Student: How does a binder grip a site where greasy side chains lie among positive charges and exposed backbone? The target is a DUF1905 domain-containing protein from Actinomycetes, and the binder is an 82-residue minibinder.

Target: MPATDKPVQEMDTTFTSQIETDGAFATFLTVPGSAELFGTRRPVKVGGTIDGHPFTATLMPSGEGPHWLPIKAALKKAVGKDKGDEVTVHLQQRLS

Starting binder: SIILNRVRARFKRKYTGPGVGTVIDLFLESVSDDIDADVATIRTTDGTAGLSDAEITNLILKKKDKTLKMIIDVYREDMANQ

Computed backbone of the complex, before any changes:
């Protein structure tokens, strides 16, 4: 199934972030500077790696500007980390 | 799941407008594991194990609503600035 109406856009952005918890999202990361990086605060679908583990996710707008990257349970288990732990994120594709 | 489908329907009745249904779908996809875990906890906790699907749905709606509203508000603001 195609992910978007647009072609996949390759990207090469790396950042570190701590795993956070909020009432709606048990596990997420803040994506620093993401509104400027993507040119929008709307949801953005991305792919890449977290600590070398491949993932895709929909970045969700936060109330403060940067997007939140939700971490699915399977990915969290594969990475082996939890709230308060730092991960390295490599964004490799924008899918929408 | 029955609970996720009920939550989706209730949010789509509450929040309407161009593109909002898609935002709700994306949000629920992103939190579906969290909802499943919350439902499992509710069903196995002595104080809440007897709750109906409707009552569980209401608990999940309450827990997710504030964040979803914020996401929708940001989305609507961004759409208005386009």
């Amino acid at each position: 199934m195609p992910a978007t109406d647009k072609p996949v856009q390759e990207m090469d952005t790396t950042f570190t972030s701590q795993i956070e918890t909020d009432g709606a999202f048990a596990t997420f990361l803040t994506v620093p500077g993401s509104a400027e990086l993507f040119g929008t605060r709307r949801p953005v679908k991305v792919g890449g790696t977290i600590d070398g583990h491949p993932f895709t996710a929909t970045l969700m707008p936060s109330g403060e500007g940067p997007h939140w990257l939700p971490i699915k349970a399977a990915l969290k288990k594969a990475v082996g980390k939890d709230k308060g732990d730092e991960v390295t994120v490599h964004l490799q594709q924008r899918l929408s | 799941s029955i609970i996720l489908n009920r939550v989706r329907a209730r949010f789509k009745r509450k929040y309407t407008g161009p593109g909002v249904g898609t935002v709700i779908d994306l949000f629920l996809e992103s939190v579906s594991d969290d909802i499943d875990a919350d439902v499992a906890t509710i069903r196995t906790t002595d104080g809440t194990a007897g709750l109906s699907d409707a009552e569980i749905t209401n608990l999940i709606l309450k827990k997710k609503d504030k964040t979803l509203k914020m996401i929708i508000d940001v989305y609507r603001e961004d759409m208005a600035n386009q």

Tutor: It has to offset the water it displaces with close nonpolar contact and suitable polar partners. All structures and outcomes here are computed, and none is confirmed by experiment. Each round mutates the template, the best binder so far.

Student: In helix 2, Ser30 rests against target Pro70. What would you expect from Ser30Ala?

Tutor: Probably no change in binding. Alanine keeps that contact, so the hydroxyl seems dispensable. The template stays.

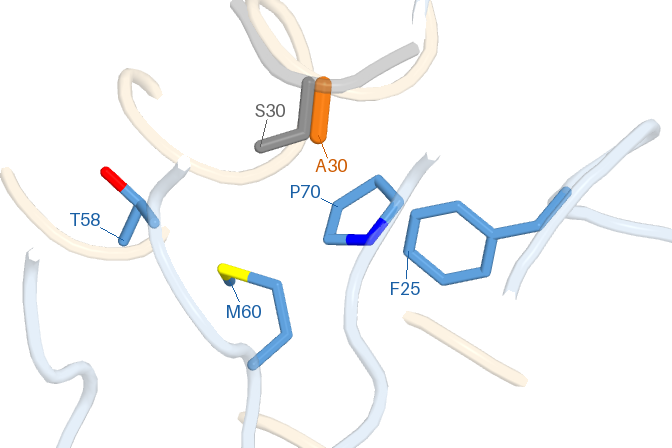
Ser30Ala near target Phe25 and Pro70, with the old side chain gray, the new one orange and target residues blue. In every panel, a dashed line is a polar contact in that particular model; the text counts only contacts that most of the models share.

Student: Phe27, also in helix 2, touches target Ala24 and Phe25. Does Phe27Lys bind more tightly?

Tutor: No, predicted binding is far weaker, and the binder cannot be placed reliably. Putting a charge against a nonpolar patch is the likely cost.

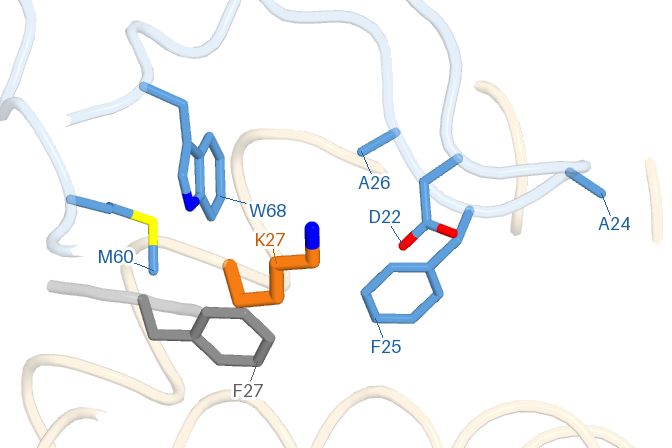
Phe27Lys with target Ala24 and Phe25.

Student: In helix 3, Ile71 meets target Met60 and Pro61. Summarise the effect of Ile71Leu.

Tutor: Greatly reduced binding is predicted. Leucine reaches the same residues, but binder Thr67 loses contact with target Asp22 and Phe25. The different branching may unsettle the helix.

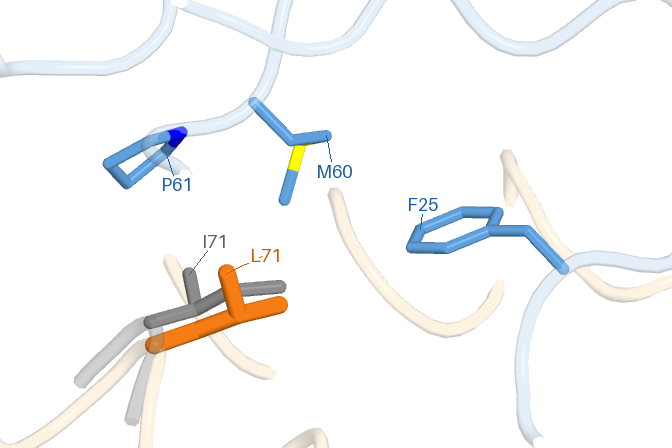
Ile71Leu with target Phe25, Met60 and Pro61.

Student: If Ile71Val, at that same contact, were the only difference, would binding hold?

Tutor: No, it is expected to decrease. Valine keeps target Pro61 but seems too short for Met60, and binder Thr67 again loses its hydrogen bond.

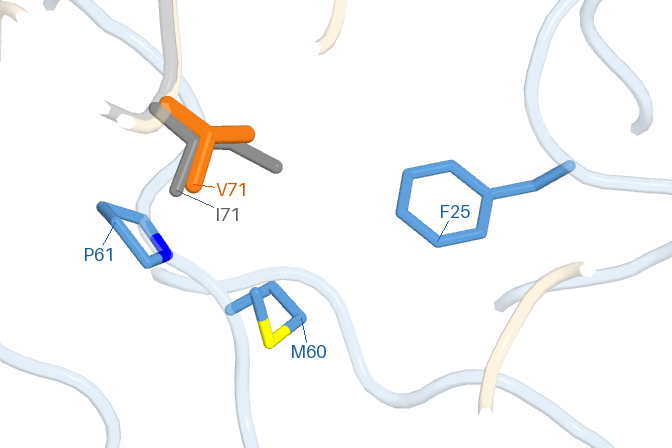
Ile71Val with target Met60 and Pro61.

Student: Asp34, in helix 2, hydrogen-bonds to the backbone of target Ala26. What might Asp34Phe do?

Tutor: Probably weaken binding. The ring touches Ala26 but cannot make that bond, and contacts with target Gly23, Ala24 and Ala73 slip, perhaps because of its bulk.

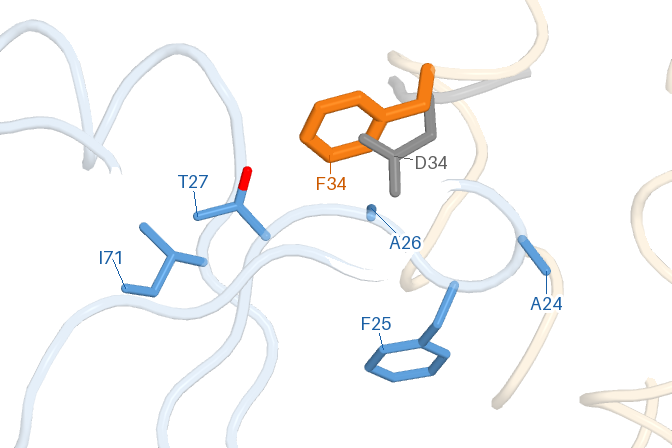
Asp34Phe with target Phe25 and Ala26.

Student: Thr67, in helix 3, hydrogen-bonds to target Asp22 and touches Ala24 and Phe25. Is Thr67Ala tighter?

Tutor: Yes, it is predicted to be, and it becomes the template. Alanine keeps the nonpolar contacts without the Asp22 bond. Binder Lys64 switches its hydrogen bonding from the backbone of target Ala24 to that of Gly23 and Phe25, while binder Asp34 loses its backbone bond. A smaller residue may let the helix seat better.

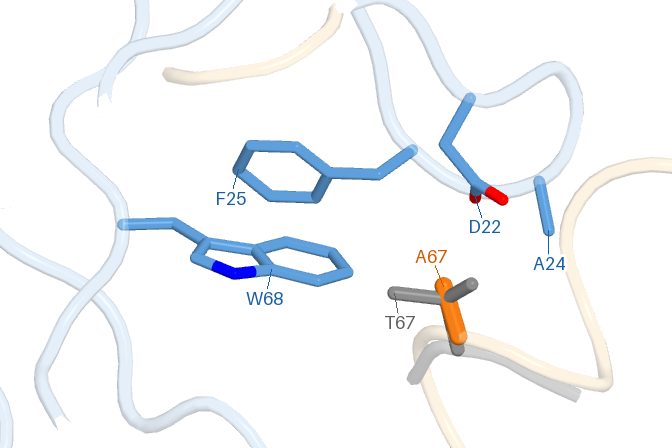
Thr67Ala with target Asp22, Ala24 and Phe25.

Student: Ser32, in helix 2, hydrogen-bonds to target Lys72. What is the consequence of Ser32Asp?

Tutor: Enhanced binding, in the prediction. The bond becomes a salt bridge, plausibly adding charge attraction. Asp32 joins Ala67 in the template.

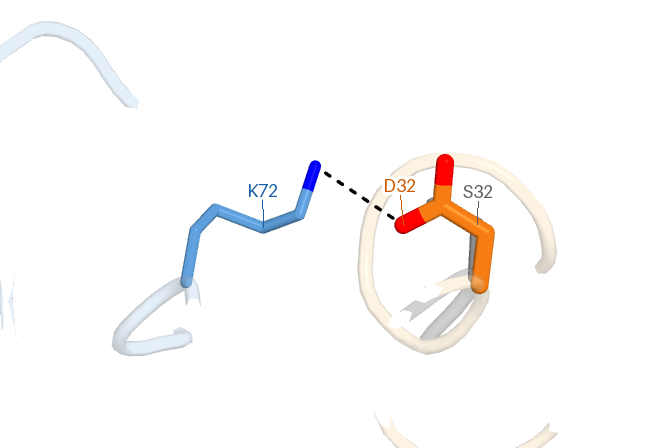
Ser32Asp with target Lys72.

Student: Ser30 now touches target Phe25 as well as Pro70. Would binding stay the same with Ser30Ala here?

Tutor: Yes, computed binding is about the same. Alanine keeps both contacts, suggesting that either small residue fits. Serine stays.

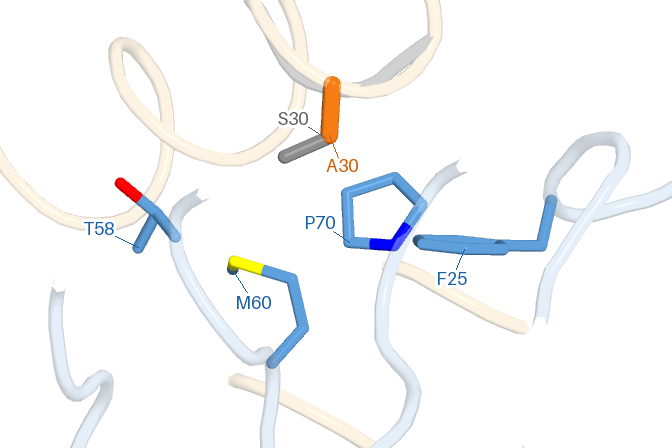
Ser30Ala on the updated template, with target Phe25 and Pro70.

Student: Val74, in helix 3, lies against target Arg41 and Pro61. What do you expect of Val74Phe?

Tutor: Probably much weaker binding. The ring adds target Ser62 and Gly63, but binder Met70 loses Ser62, and binder Ser30 and Lys64 lose interactions with target Phe25. It may act as a wedge.

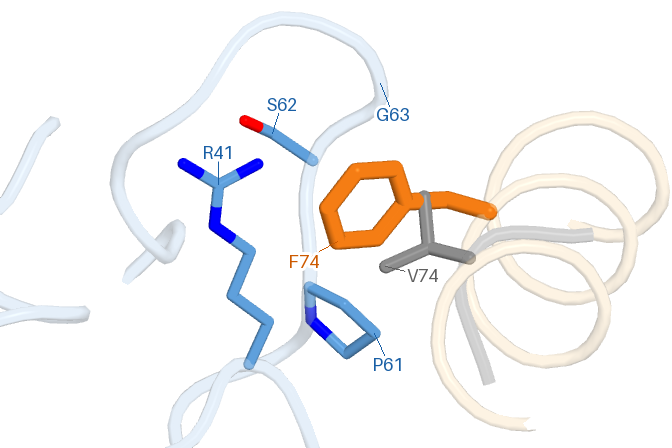
Val74Phe with target Arg41, Pro61, Ser62 and Gly63.

Student: Ile71 now touches target Phe25, Met60 and Pro61. Does Ile71Trp bind more tightly?

Tutor: No, modelled binding is far weaker. Tryptophan loses Pro61, and binder Lys63 and Lys64 let go of target Gly23. The rigid rings are probably too broad.

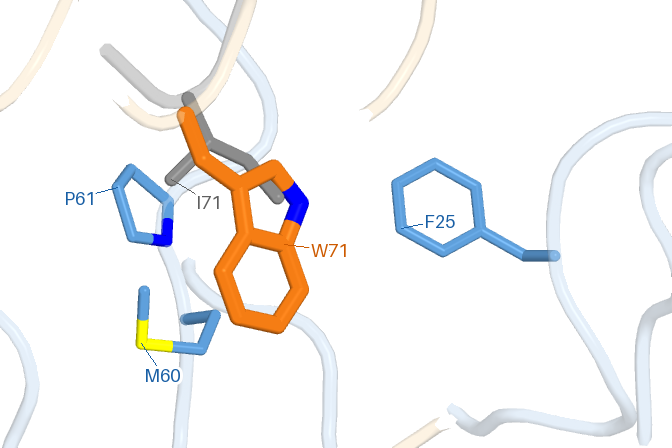
Ile71Trp with target Phe25, Met60 and Pro61.

Student: Gln82, at the binder's tail, touches target Arg42. How would you sum up Gln82Asp?

Tutor: Essentially unaltered predicted binding, so glutamine stays. A salt bridge to Arg42 forms, while binder Ile71 loses target Phe25. These may cancel, or a charge pair on a loose end may be worth little.

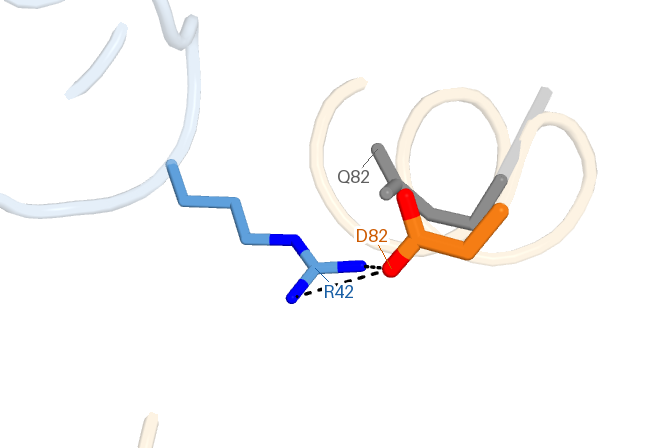
Gln82Asp with target Arg42.

Student: Asp32 has its salt bridge to target Lys72. Would Asp32Tyr leave binding unchanged?

Tutor: No, it is predicted to fall sharply. Tyrosine only grazes the lysine and has no negative charge, which fits the idea that charge pairing matters here.

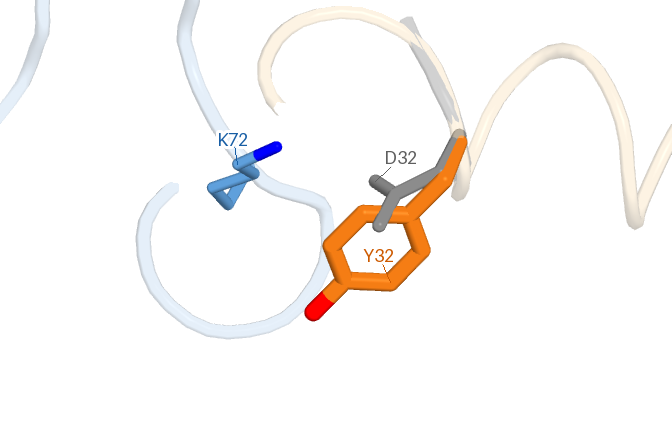
Asp32Tyr with target Lys72.

Student: Ile71 still sits against target Phe25, Met60 and Pro61. What would Ile71Met do?

Tutor: Probably strengthen binding, and it enters the template. Methionine keeps those contacts and also reaches target Trp68. Its flexible, unbranched chain seems to extend where branched or bulky ones cannot.

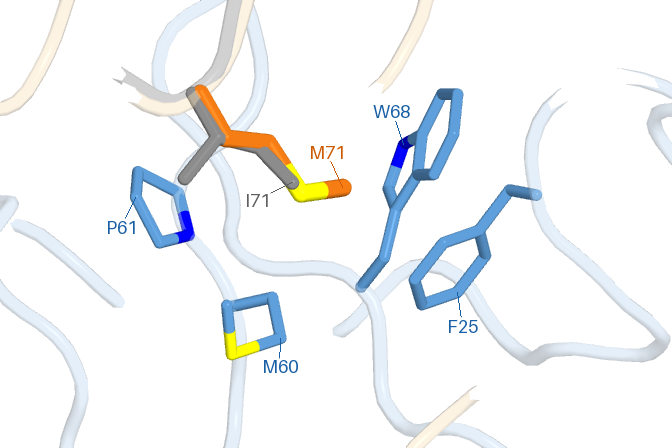
Ile71Met with target Phe25, Met60, Pro61 and Trp68.

Student: Glu29, in helix 2, hydrogen-bonds through its backbone to target Lys72. Is Glu29Ala tighter?

Tutor: No, predicted binding is essentially unchanged. The bond survives, presumably because it needs no particular side chain. Glutamate stays.

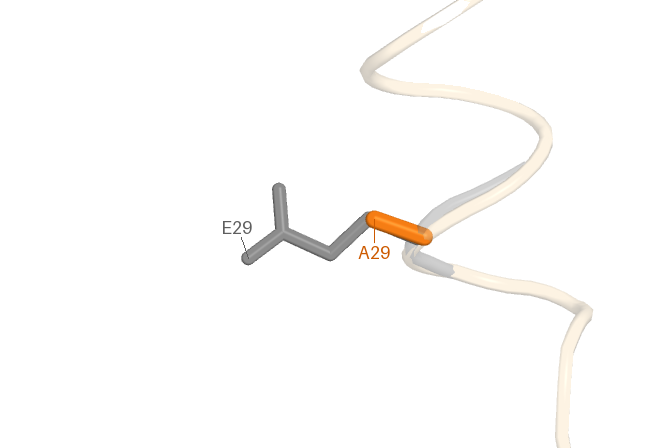
Glu29Ala, with no target residue near enough to draw.

Student: Met71 spans target Phe25, Met60, Pro61 and Trp68. What follows from Met71Leu?

Tutor: Greatly reduced binding is expected. Leucine misses both aromatic residues, and the binder's hold on target Gly23 goes too. Shape and reach apparently matter beyond greasiness.

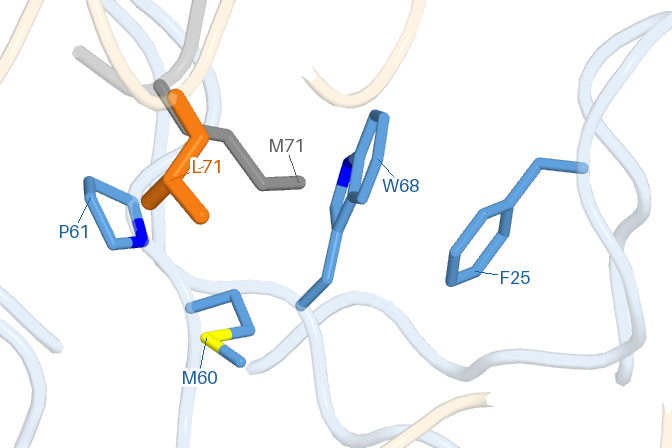
Met71Leu with target Phe25, Met60, Pro61 and Trp68.

Student: Ser30 remains against target Phe25 and Pro70. With Ser30Trp alone, would binding stay the same?

Tutor: No, computed binding drops steeply. Tryptophan adds target Phe28, Met60 and Trp68 and hydrogen-bonds to the Thr27 backbone, but binder Asp33 loses target Lys72 and Ala73. The bulk probably pries helix 2 away, so extra contacts need not mean a better fit.

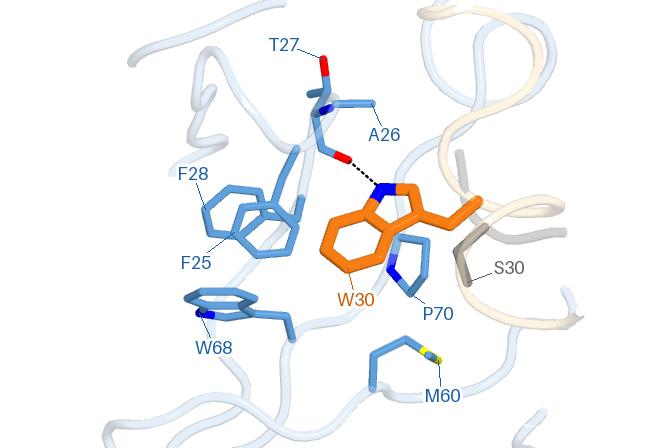
Ser30Trp with target Phe25, Thr27, Phe28, Met60, Trp68 and Pro70.

Student: Which design is best overall?

Tutor: Ser32Asp/Thr67Ala/Ile71Met, with a confidently modelled interface and far stronger predicted binding than the start.

Final binder: SIILNRVRARFKRKYTGPGVGTVIDLFLESVDDDIDADVATIRTTDGTAGLSDAEITNLILKKKDKALKMMIDVYREDMANQ

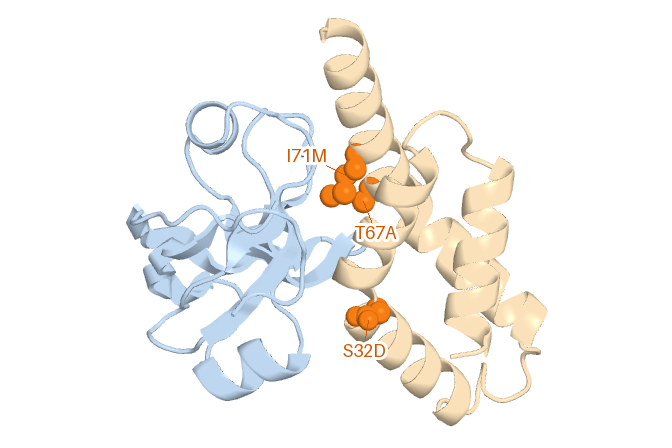
The final complex, with the target pale blue, the binder pale orange and the changed side chains as orange spheres.

Student: So what does this target want?

Tutor: The predictions favor a nonpolar center, with binder Phe27 against target Phe25 and a flexible Met71 reaching Phe25, Met60, Pro61 and Trp68. They favor modest side chains around it: alanine at binder position 67, serine or alanine at 30, and valine over phenylalanine at 74.

At the edge, they favor binder Asp32 paired with target Lys72, and aspartate over phenylalanine at binder position 34. Binder Glu77 and Asp78 also pair with target Arg41 and Arg42, though no round isolates their worth, and the substitutions at binder positions 29 and 82 matter little. In the binder, the predictions argue against lysine at 27, leucine or valine at 71, and large rings at 30, 32, 34, 71 or 74.